Designing a minibinder against the Xcc1710-like domain-containing protein

The target was the Xcc1710-like domain-containing protein from Pseudomonadota.

Target sequence: MKFTLDADQGVNLIRSYARGEVRIGERVVQSNCIVSADAVITDWSPLRPADLEIEHLEPIFRLEPQVVLLGTGATQLFPARHVRAAFIERGIGLEAMDLGAACRTFNILVQEGRRVAAALFLE

Starting binder: GEIDLDDYEIYEAAILPSLLEPGKIRVNLFLRNDEEYYAGIILLDGDRVIRARAERLDRDDFERDARDFKREYNVDLDDVKDFLRERGII

A model of the two together, with the target as the first chain:
């Protein structure tokens, strides 16, 4: 049986994660970021999930995801109601979880062939 | 690129429900030989393989991930191998 190599498909997968850092393929990212199968957005300004406003979501929505994983530091934090409402209005699933869970879930969803974006808060 | 499952040892594996598609099955695999290490996924719809993907890992990432995987799922590897044999995958 043959397996297709994800590296040959140009697909972003999260190789490792730690406080303040994630490795996506061979790229090391040390700032809060948005990751999809084909994009890594590092110029992303919110410092914490509580700082999210509608303008911060536009880079996520442009990726046209079916589901968004919100990875928050060492412990799970929930975004404000108006932020959650923006995802509901667009029919986009939103799941909040700790950073490690978000990274692992992101890889699984990408490998299952889903359009997923992960918004990662590294602290 | 591609790898052939027959060229690798199945070091760890588990049969899991698909995260987003109820009724579909995901088989996670840790594959190795003397030189190479991979994490793989087989997605099944009933008995039909609909996706098979693998990611190359370095040795340290492989060993850490396989150990954490075993701790989390604690599945008998022989049961997973029997499942795959019944379906002609191995």
């Amino acid at each position: 049986m043959k397996f297709t190599l994800d590296a040959d498909q140009g697909v972003n997968l999260i190789r490792s994660y730690a406080r303040g850092e994630v490795r996506i393929g061979e790229r090391v990212v040390q700032s809060n970021c948005i990751v999809s199968a084909d994009a890594v957005i590092t110029d992303w300004s919110p410092l914490r999930p509580a700082d999210l406003e509608i303008e911060h979501l536009e880079p996520i929505f442009r990726l046209e995801p079916q589901v968004v994983l919100l990875g928050t530091g060492a412990t799970q934090l929930f975004p404000a109601r108006h932020v959650r409402a923006a995802f509901i209005e667009r029919g986009i699933g939103l799941e909040a979880m700790d950073l490690g869970a978000a990274c692992r879930t992101f890889n699984i969803l990408v490998q299952e062939g889903r359009r997923v974006a992960a918004a990662l808060f590294l602290e | 690129g591609e790898i052939d499952l027959d060229d690798y040892e199945i070091y760890e594996a588990a049969i899991l429900p698909s995260l987003l598609e109820p009724g579909k099955i995901r088989v996670n695999l840790f594959l190795r030989n003397d030189e190479e290490y991979y994490a793989g996924i087989i997605l099944l719809d009933g008995d039909r393989v609909i996706r098979a993907r693998a990611e190359r890992l370095d040795r340290d990432d492989f060993e850490r991930d396989a150990r954490d995987f075993k701790r989390e799922y604690n599945v008998d590897l022989d049961d997973v191998k029997d499942f795959l044999r019944e379906r002609g995958i191995i």

All structures were modeled, and the effects on binding are computed estimates that have not been tested experimentally.

The first mutant changed two binder strand residues, Leu29 to Met and Arg51 to Leu. Neither had contacts to speak of, because the starting design could not be placed reliably on the target. The pair left predicted binding about the same. The placement stayed uncertain, and the starting sequence was kept.

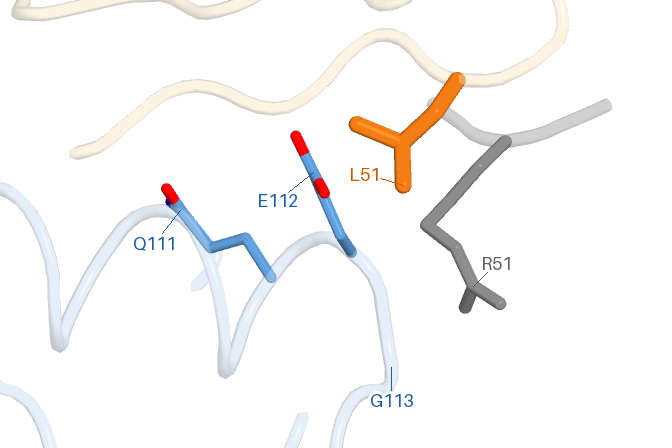
Arg51 to Leu near target Gln111, Glu112 and Gly113, with the old side chain gray, the new one orange and target residues blue. Only one of the repeated predictions is pictured each time, with dashes for its possible hydrogen bonds; the discussion ignores those that don't recur across predictions.

Asp61 to Ser came next, in the binder's first helix, where the aspartate had no established partner. This mutant ranked about level with the start. Removing the negative charge produced no dependable binding mode.

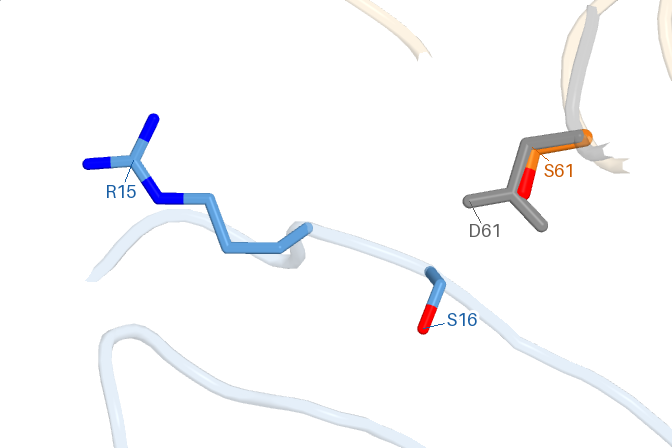
Asp61 to Ser near target Arg15 and Ser16, with the old binder overlaid on the new pose.

Binder Arg51, still without defined contacts, was then changed to Lys. The ranking hardly moved. Keeping the positive charge did no more to settle the pose than removing it had.

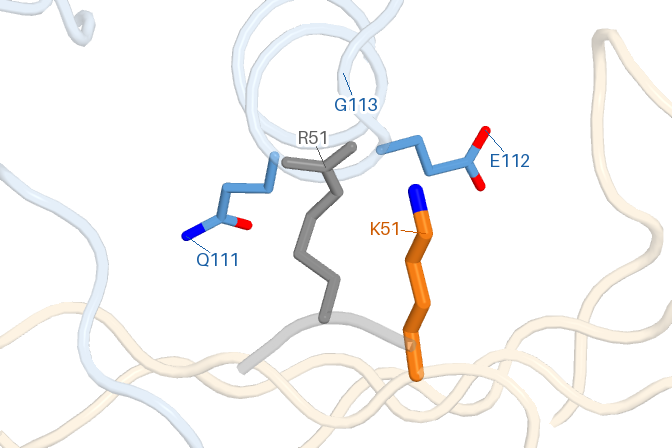
Arg51 to Lys near target Gln111, Glu112 and Gly113.

Arg26 to Ser shortened another binder strand residue with no known partner. Predicted binding was essentially unchanged. With the complex still unresolved, this said little about what the position needed.

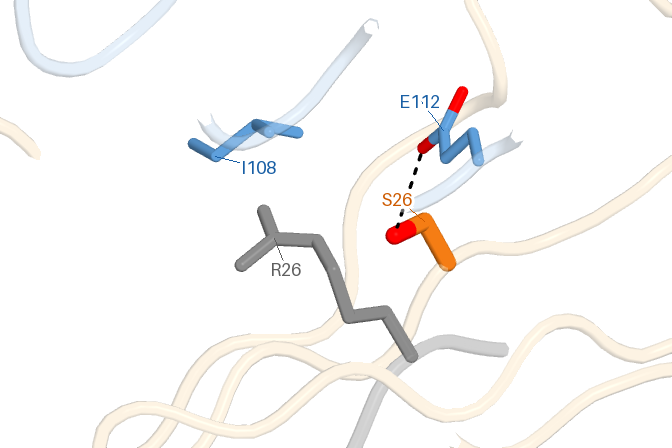
Arg26 to Ser near target Ile108 and Glu112.

Glu55 to Met altered the binder's fifth strand, again with no trustworthy contacts beforehand. The substitution was predicted to improve binding, and it became the best design so far. A defined pose emerged, with Met55 resting against target Leu13 and Asn107. A flexible, nonpolar side chain probably suited the leucine better than a carboxylate, which is costly to take out of water.

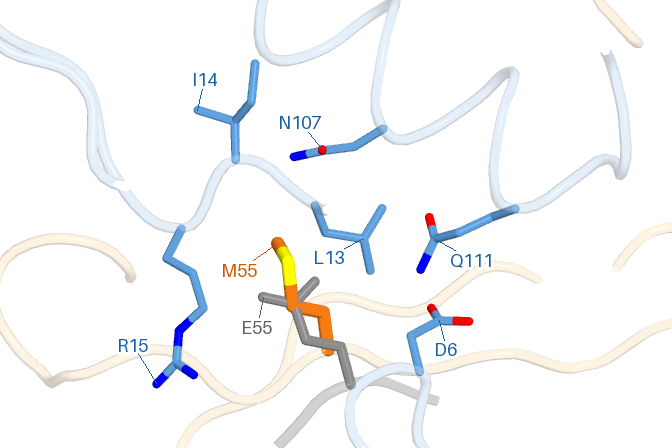
Glu55 to Met with target Asp6, Leu13, Ile14, Arg15, Asn107 and Gln111.

On that background, Gly1 to Ile was combined with Ile42 to Pro. The backbone of binder Gly1 had hydrogen bonded to target Leu5 and Asp8, while Ile42, in the fourth strand, lay against target Met1 and Phe3. The mutant ranked far worse and was dropped. It no longer had a reliable pose. Proline lacks a backbone NH and could have disrupted the strand along with its hydrophobic contacts, although the two substitutions were not separated.

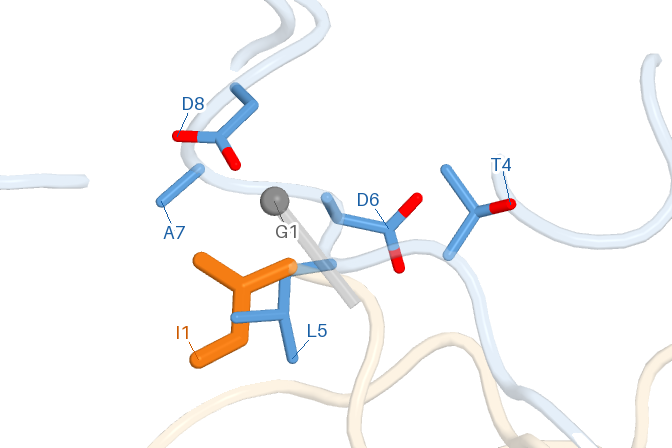
Gly1 to Ile with target Thr4, Leu5, Asp6, Ala7 and Asp8, the mutant overlaid on the earlier design's pose.

Leu19 to Ile and Leu20 to Phe were made together in a binder loop. Both leucines had touched target Leu109, and Leu20 also reached Val67 and Arg114. There was no appreciable change in rank, so neither was kept. Ile19 still met Leu109, and Phe20 met Val67 and Leu109 while its backbone hydrogen bonded to Arg114. Elsewhere, binder Asp61 lost contact with target Ser16. Exchanging one bulky hydrophobic group for another apparently offered little.

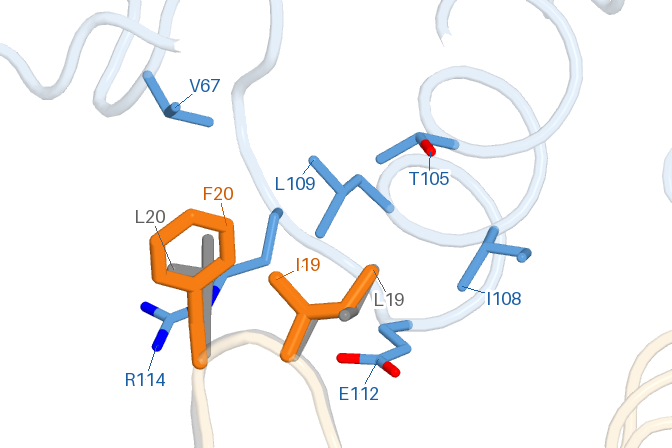
Leu19 to Ile and Leu20 to Phe with target Val67, Thr105, Ile108, Leu109, Glu112 and Arg114.

Leu20 to Ala instead trimmed the side chain that had reached target Val67, Leu109 and Arg114. This was predicted to improve binding greatly and gave the new best design so far. Ala20 sat against Glu112 and Arg114 with backbone hydrogen bonds to both, and the backbone of binder Leu19 also bonded to Glu112. The gain came even though Leu19 left Leu109 and binder Glu21 lost its salt bridge with Arg114. Leucine and phenylalanine may both have been too large to let the loop's backbone settle against Glu112.

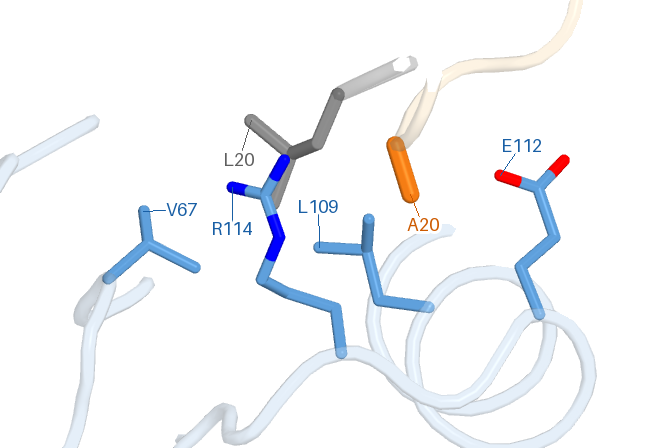
Leu20 to Ala with target Val67, Leu109, Glu112 and Arg114.

With Ala20 in place, binder Gly1, hydrogen bonded to target Leu5 and Asp8, was changed to Ser. The two designs ranked about equally, and glycine stayed. Serine made the same bonds, as one might expect when they come from the backbone, and binder Glu2 picked up a contact with target Phe3.

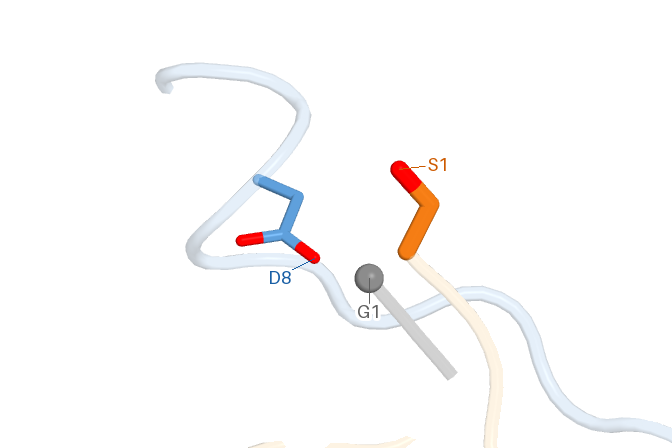
Gly1 to Ser with target Asp8.

Leu29 to Phe enlarged a residue in the binder's third strand that leaned on target Phe3. Predicted binding held steady, and the mutant was set aside. Phe29 kept that contact, while binder Leu19 and Arg51 gained contacts with target Leu109 and Gln111, respectively. Either hydrophobic side chain seemed adequate here.

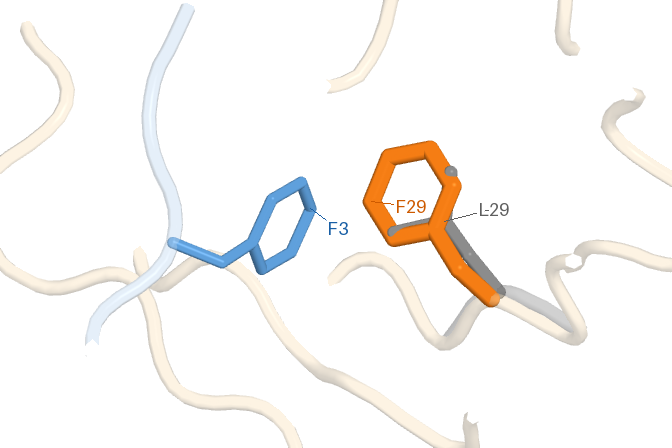
Leu29 to Phe with target Phe3.

Further along that strand, Leu31 also touched target Phe3, and it was changed to Lys. This substitution was predicted to impair binding and was rejected. Lys31 had no consistent partner, and the binder adopted a different pose. A charged group was probably a poor fit for the greasy surface around the phenyl ring.

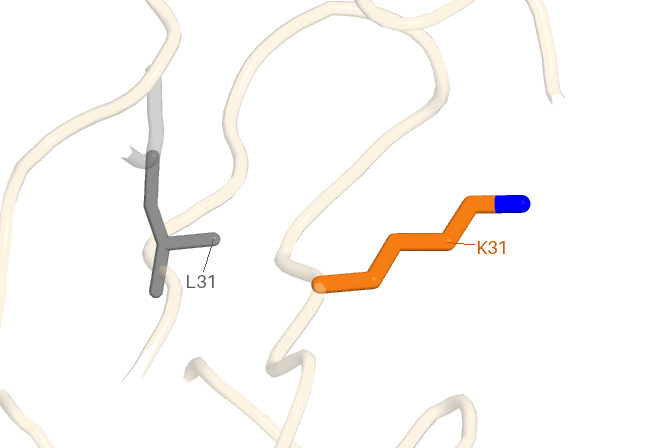
Leu31 to Lys, with the old binder overlaid on the new pose and no target residue close enough to draw.

Another mutant paired Gly1 to Val with Leu57 to Tyr. Binder Gly1 had its backbone bonds to target Leu5 and Asp8, and the loop residue Leu57 only grazed target Arg15. It ranked worse than the best design so far. Val1 kept the bonds, and Tyr57 still only skimmed Arg15. Binder Ile3 and Leu31 both lost contact with target Phe3, which may have outweighed gains elsewhere, including a salt bridge from binder Asp58 to target Arg23. Neither substitution could be blamed individually.

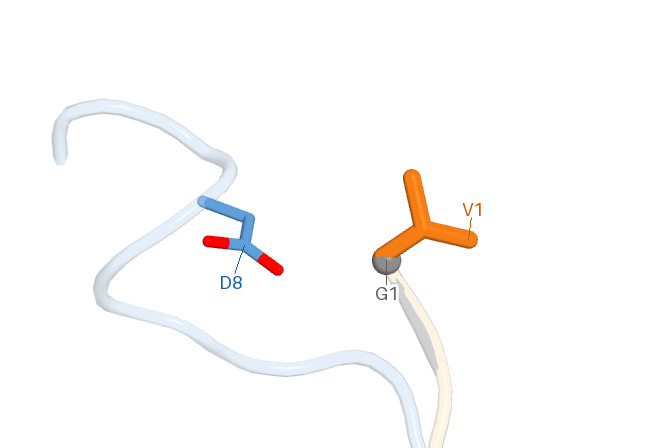
Gly1 to Val with target Asp8.

Glu21 to Tyr and Asp65 to Phe replaced two acidic binder residues. Glu21, in the loop, had just brushed target Glu112, and Asp65, in the first helix, had no lasting contact. Together they were predicted to improve binding, and both were carried forward. Tyr21 lay against Glu112 and hydrogen bonded to its backbone, while Phe65 nestled among target Arg15, Tyr17 and Arg104. Binder Leu19, Ala39 and Leu57 also engaged target Leu109, Gln111 and Arg15, respectively. Aromatic rings pack well against arginine and tyrosine, and removing an acid near Glu112 may have eased repulsion, but each substitution's share was unknown.

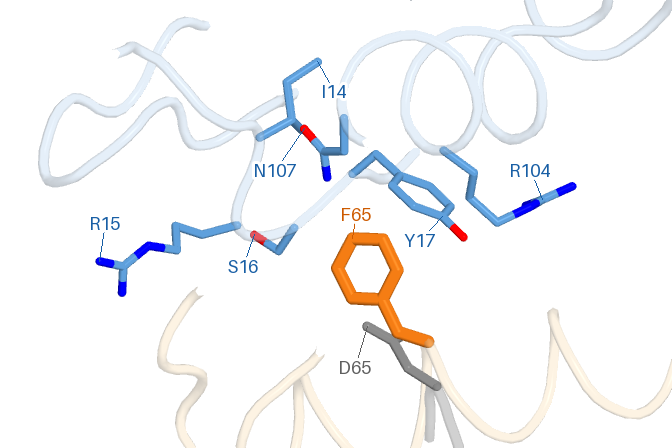
Asp65 to Phe with target Ile14, Arg15, Ser16, Tyr17, Arg104 and Asn107.

Asn28 to Tyr put a ring on the binder's third strand, where asparagine had made only glancing contact with target Ile108. The ranking got worse, so Asn28 stayed. Tyr28 did pack against Ile108, and the contacts alone did not explain the decline.

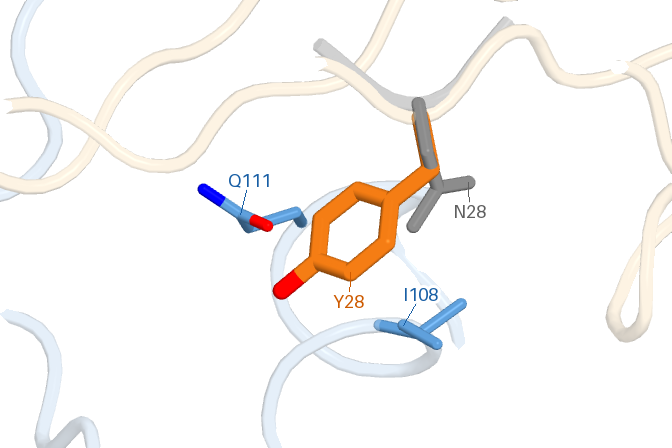
Asn28 to Tyr with target Ile108 and Gln111.

Binder Leu5, a loop residue that touched target Met1 and Phe3 and shared a backbone hydrogen bond with Met1, was changed to Phe. This made little difference to predicted binding and was not adopted. Phe5 preserved all those interactions, suggesting that leucine already supplied enough hydrophobic surface.

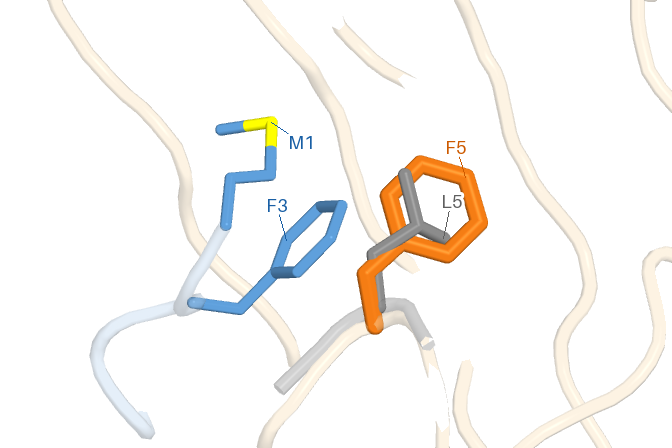
Leu5 to Phe with target Met1 and Phe3.

Ile41 to Leu was tried with Arg64 to Gln. In the binder's fourth strand, Ile41 had rested on target Gln111 and Glu112, while helical Arg64 lay against target Tyr17 and hydrogen bonded to its backbone. The combination ranked better and took over as the best design so far. Leu41 additionally reached Ile108, and Gln64 kept both interactions with Tyr17, though binder Arg26 lost its salt bridge to Glu112. Leucine's branching may have fitted the target helix better, and glutamine removed a positive charge from an arginine-rich area. Either or both could have been responsible.

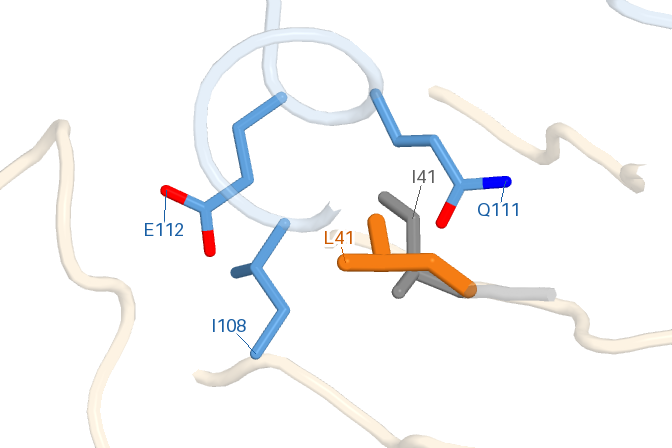
Ile41 to Leu with target Ile108, Gln111 and Glu112.

Asp4 to Glu and Ile50 to Leu changed two binder strand residues. Asp4 had formed a salt bridge with target Lys2, whereas Ile50 had no regular partner. The mutant ranked about the same and was not kept. Glu4 shifted to target Met1 and hydrogen bonded to its backbone, while binder Glu2 took over the bridge to Lys2, so the exchange plausibly evened out. Leu50 remained unengaged, and binder Arg51 stopped packing against target Gln111.

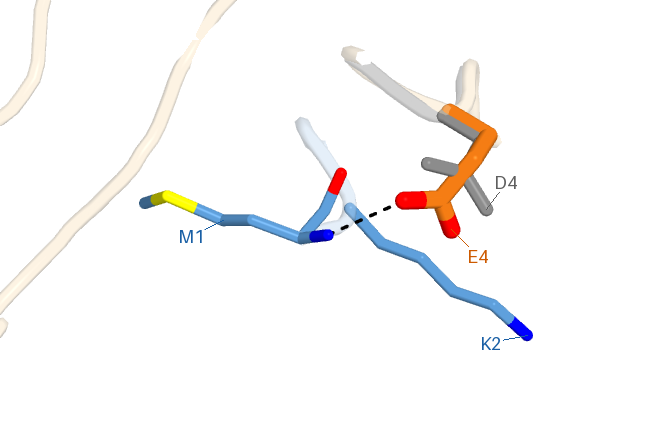
Asp4 to Glu with target Met1 and Lys2.

The best design overall carried Leu20 to Ala, Glu21 to Tyr, Ile41 to Leu, Glu55 to Met, Arg64 to Gln and Asp65 to Phe. It ranked far better than the start and had a confidently modeled interface.

Final binder: GEIDLDDYEIYEAAILPSLAYPGKIRVNLFLRNDEEYYAGLILLDGDRVIRARAMRLDRDDFEQFARDFKREYNVDLDDVKDFLRERGII

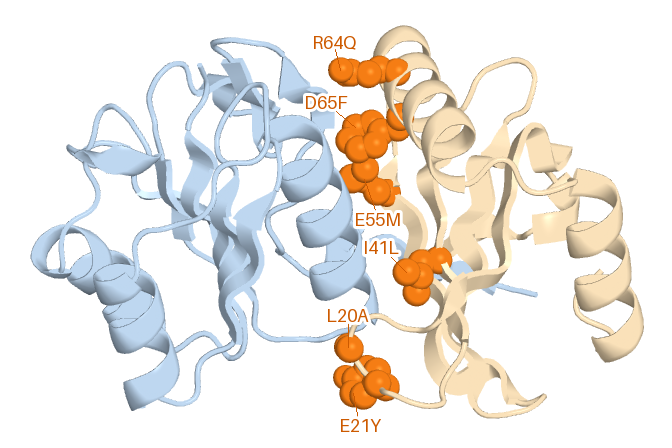
The whole final complex, with the target pale blue, the binder pale orange and side chains that differ from the start as orange spheres.

The predictions favor a binder that grips the target's N-terminal segment with backbone hydrogen bonds, here from binder Gly1, Ile3, Leu5, Ala52 and Ala54. Target Phe3 wants hydrophobic neighbors, supplied by binder Ile3, Leu5, Leu29, Leu31 and Ile42. Charged partners complete that region, with binder Asp4 meeting target Lys2 and binder Arg53 meeting target Asp6.

Along the target's Ile108 to Arg114 stretch, the models favor a small residue at binder position 20, so that the loop backbone can bond to Glu112 and Arg114. They also favor methionine over glutamate at 55, beside target Leu13. Tyr21 with Phe65, and Leu41 with Gln64, were supported only as pairs. They put an aromatic ring by target Glu112, another among Arg15, Tyr17 and Arg104, a branched aliphatic group on Ile108, and a neutral hydrogen bonding group by Tyr17. Binder Asp68 and Glu72 added salt bridges to target Arg104.

The predictions argue against bulk at binder position 20, lysine at 31, tyrosine at 28 and, less certainly, proline in the strand at 42. Enlarging Leu5 or Leu29 to phenylalanine brought no predicted gain.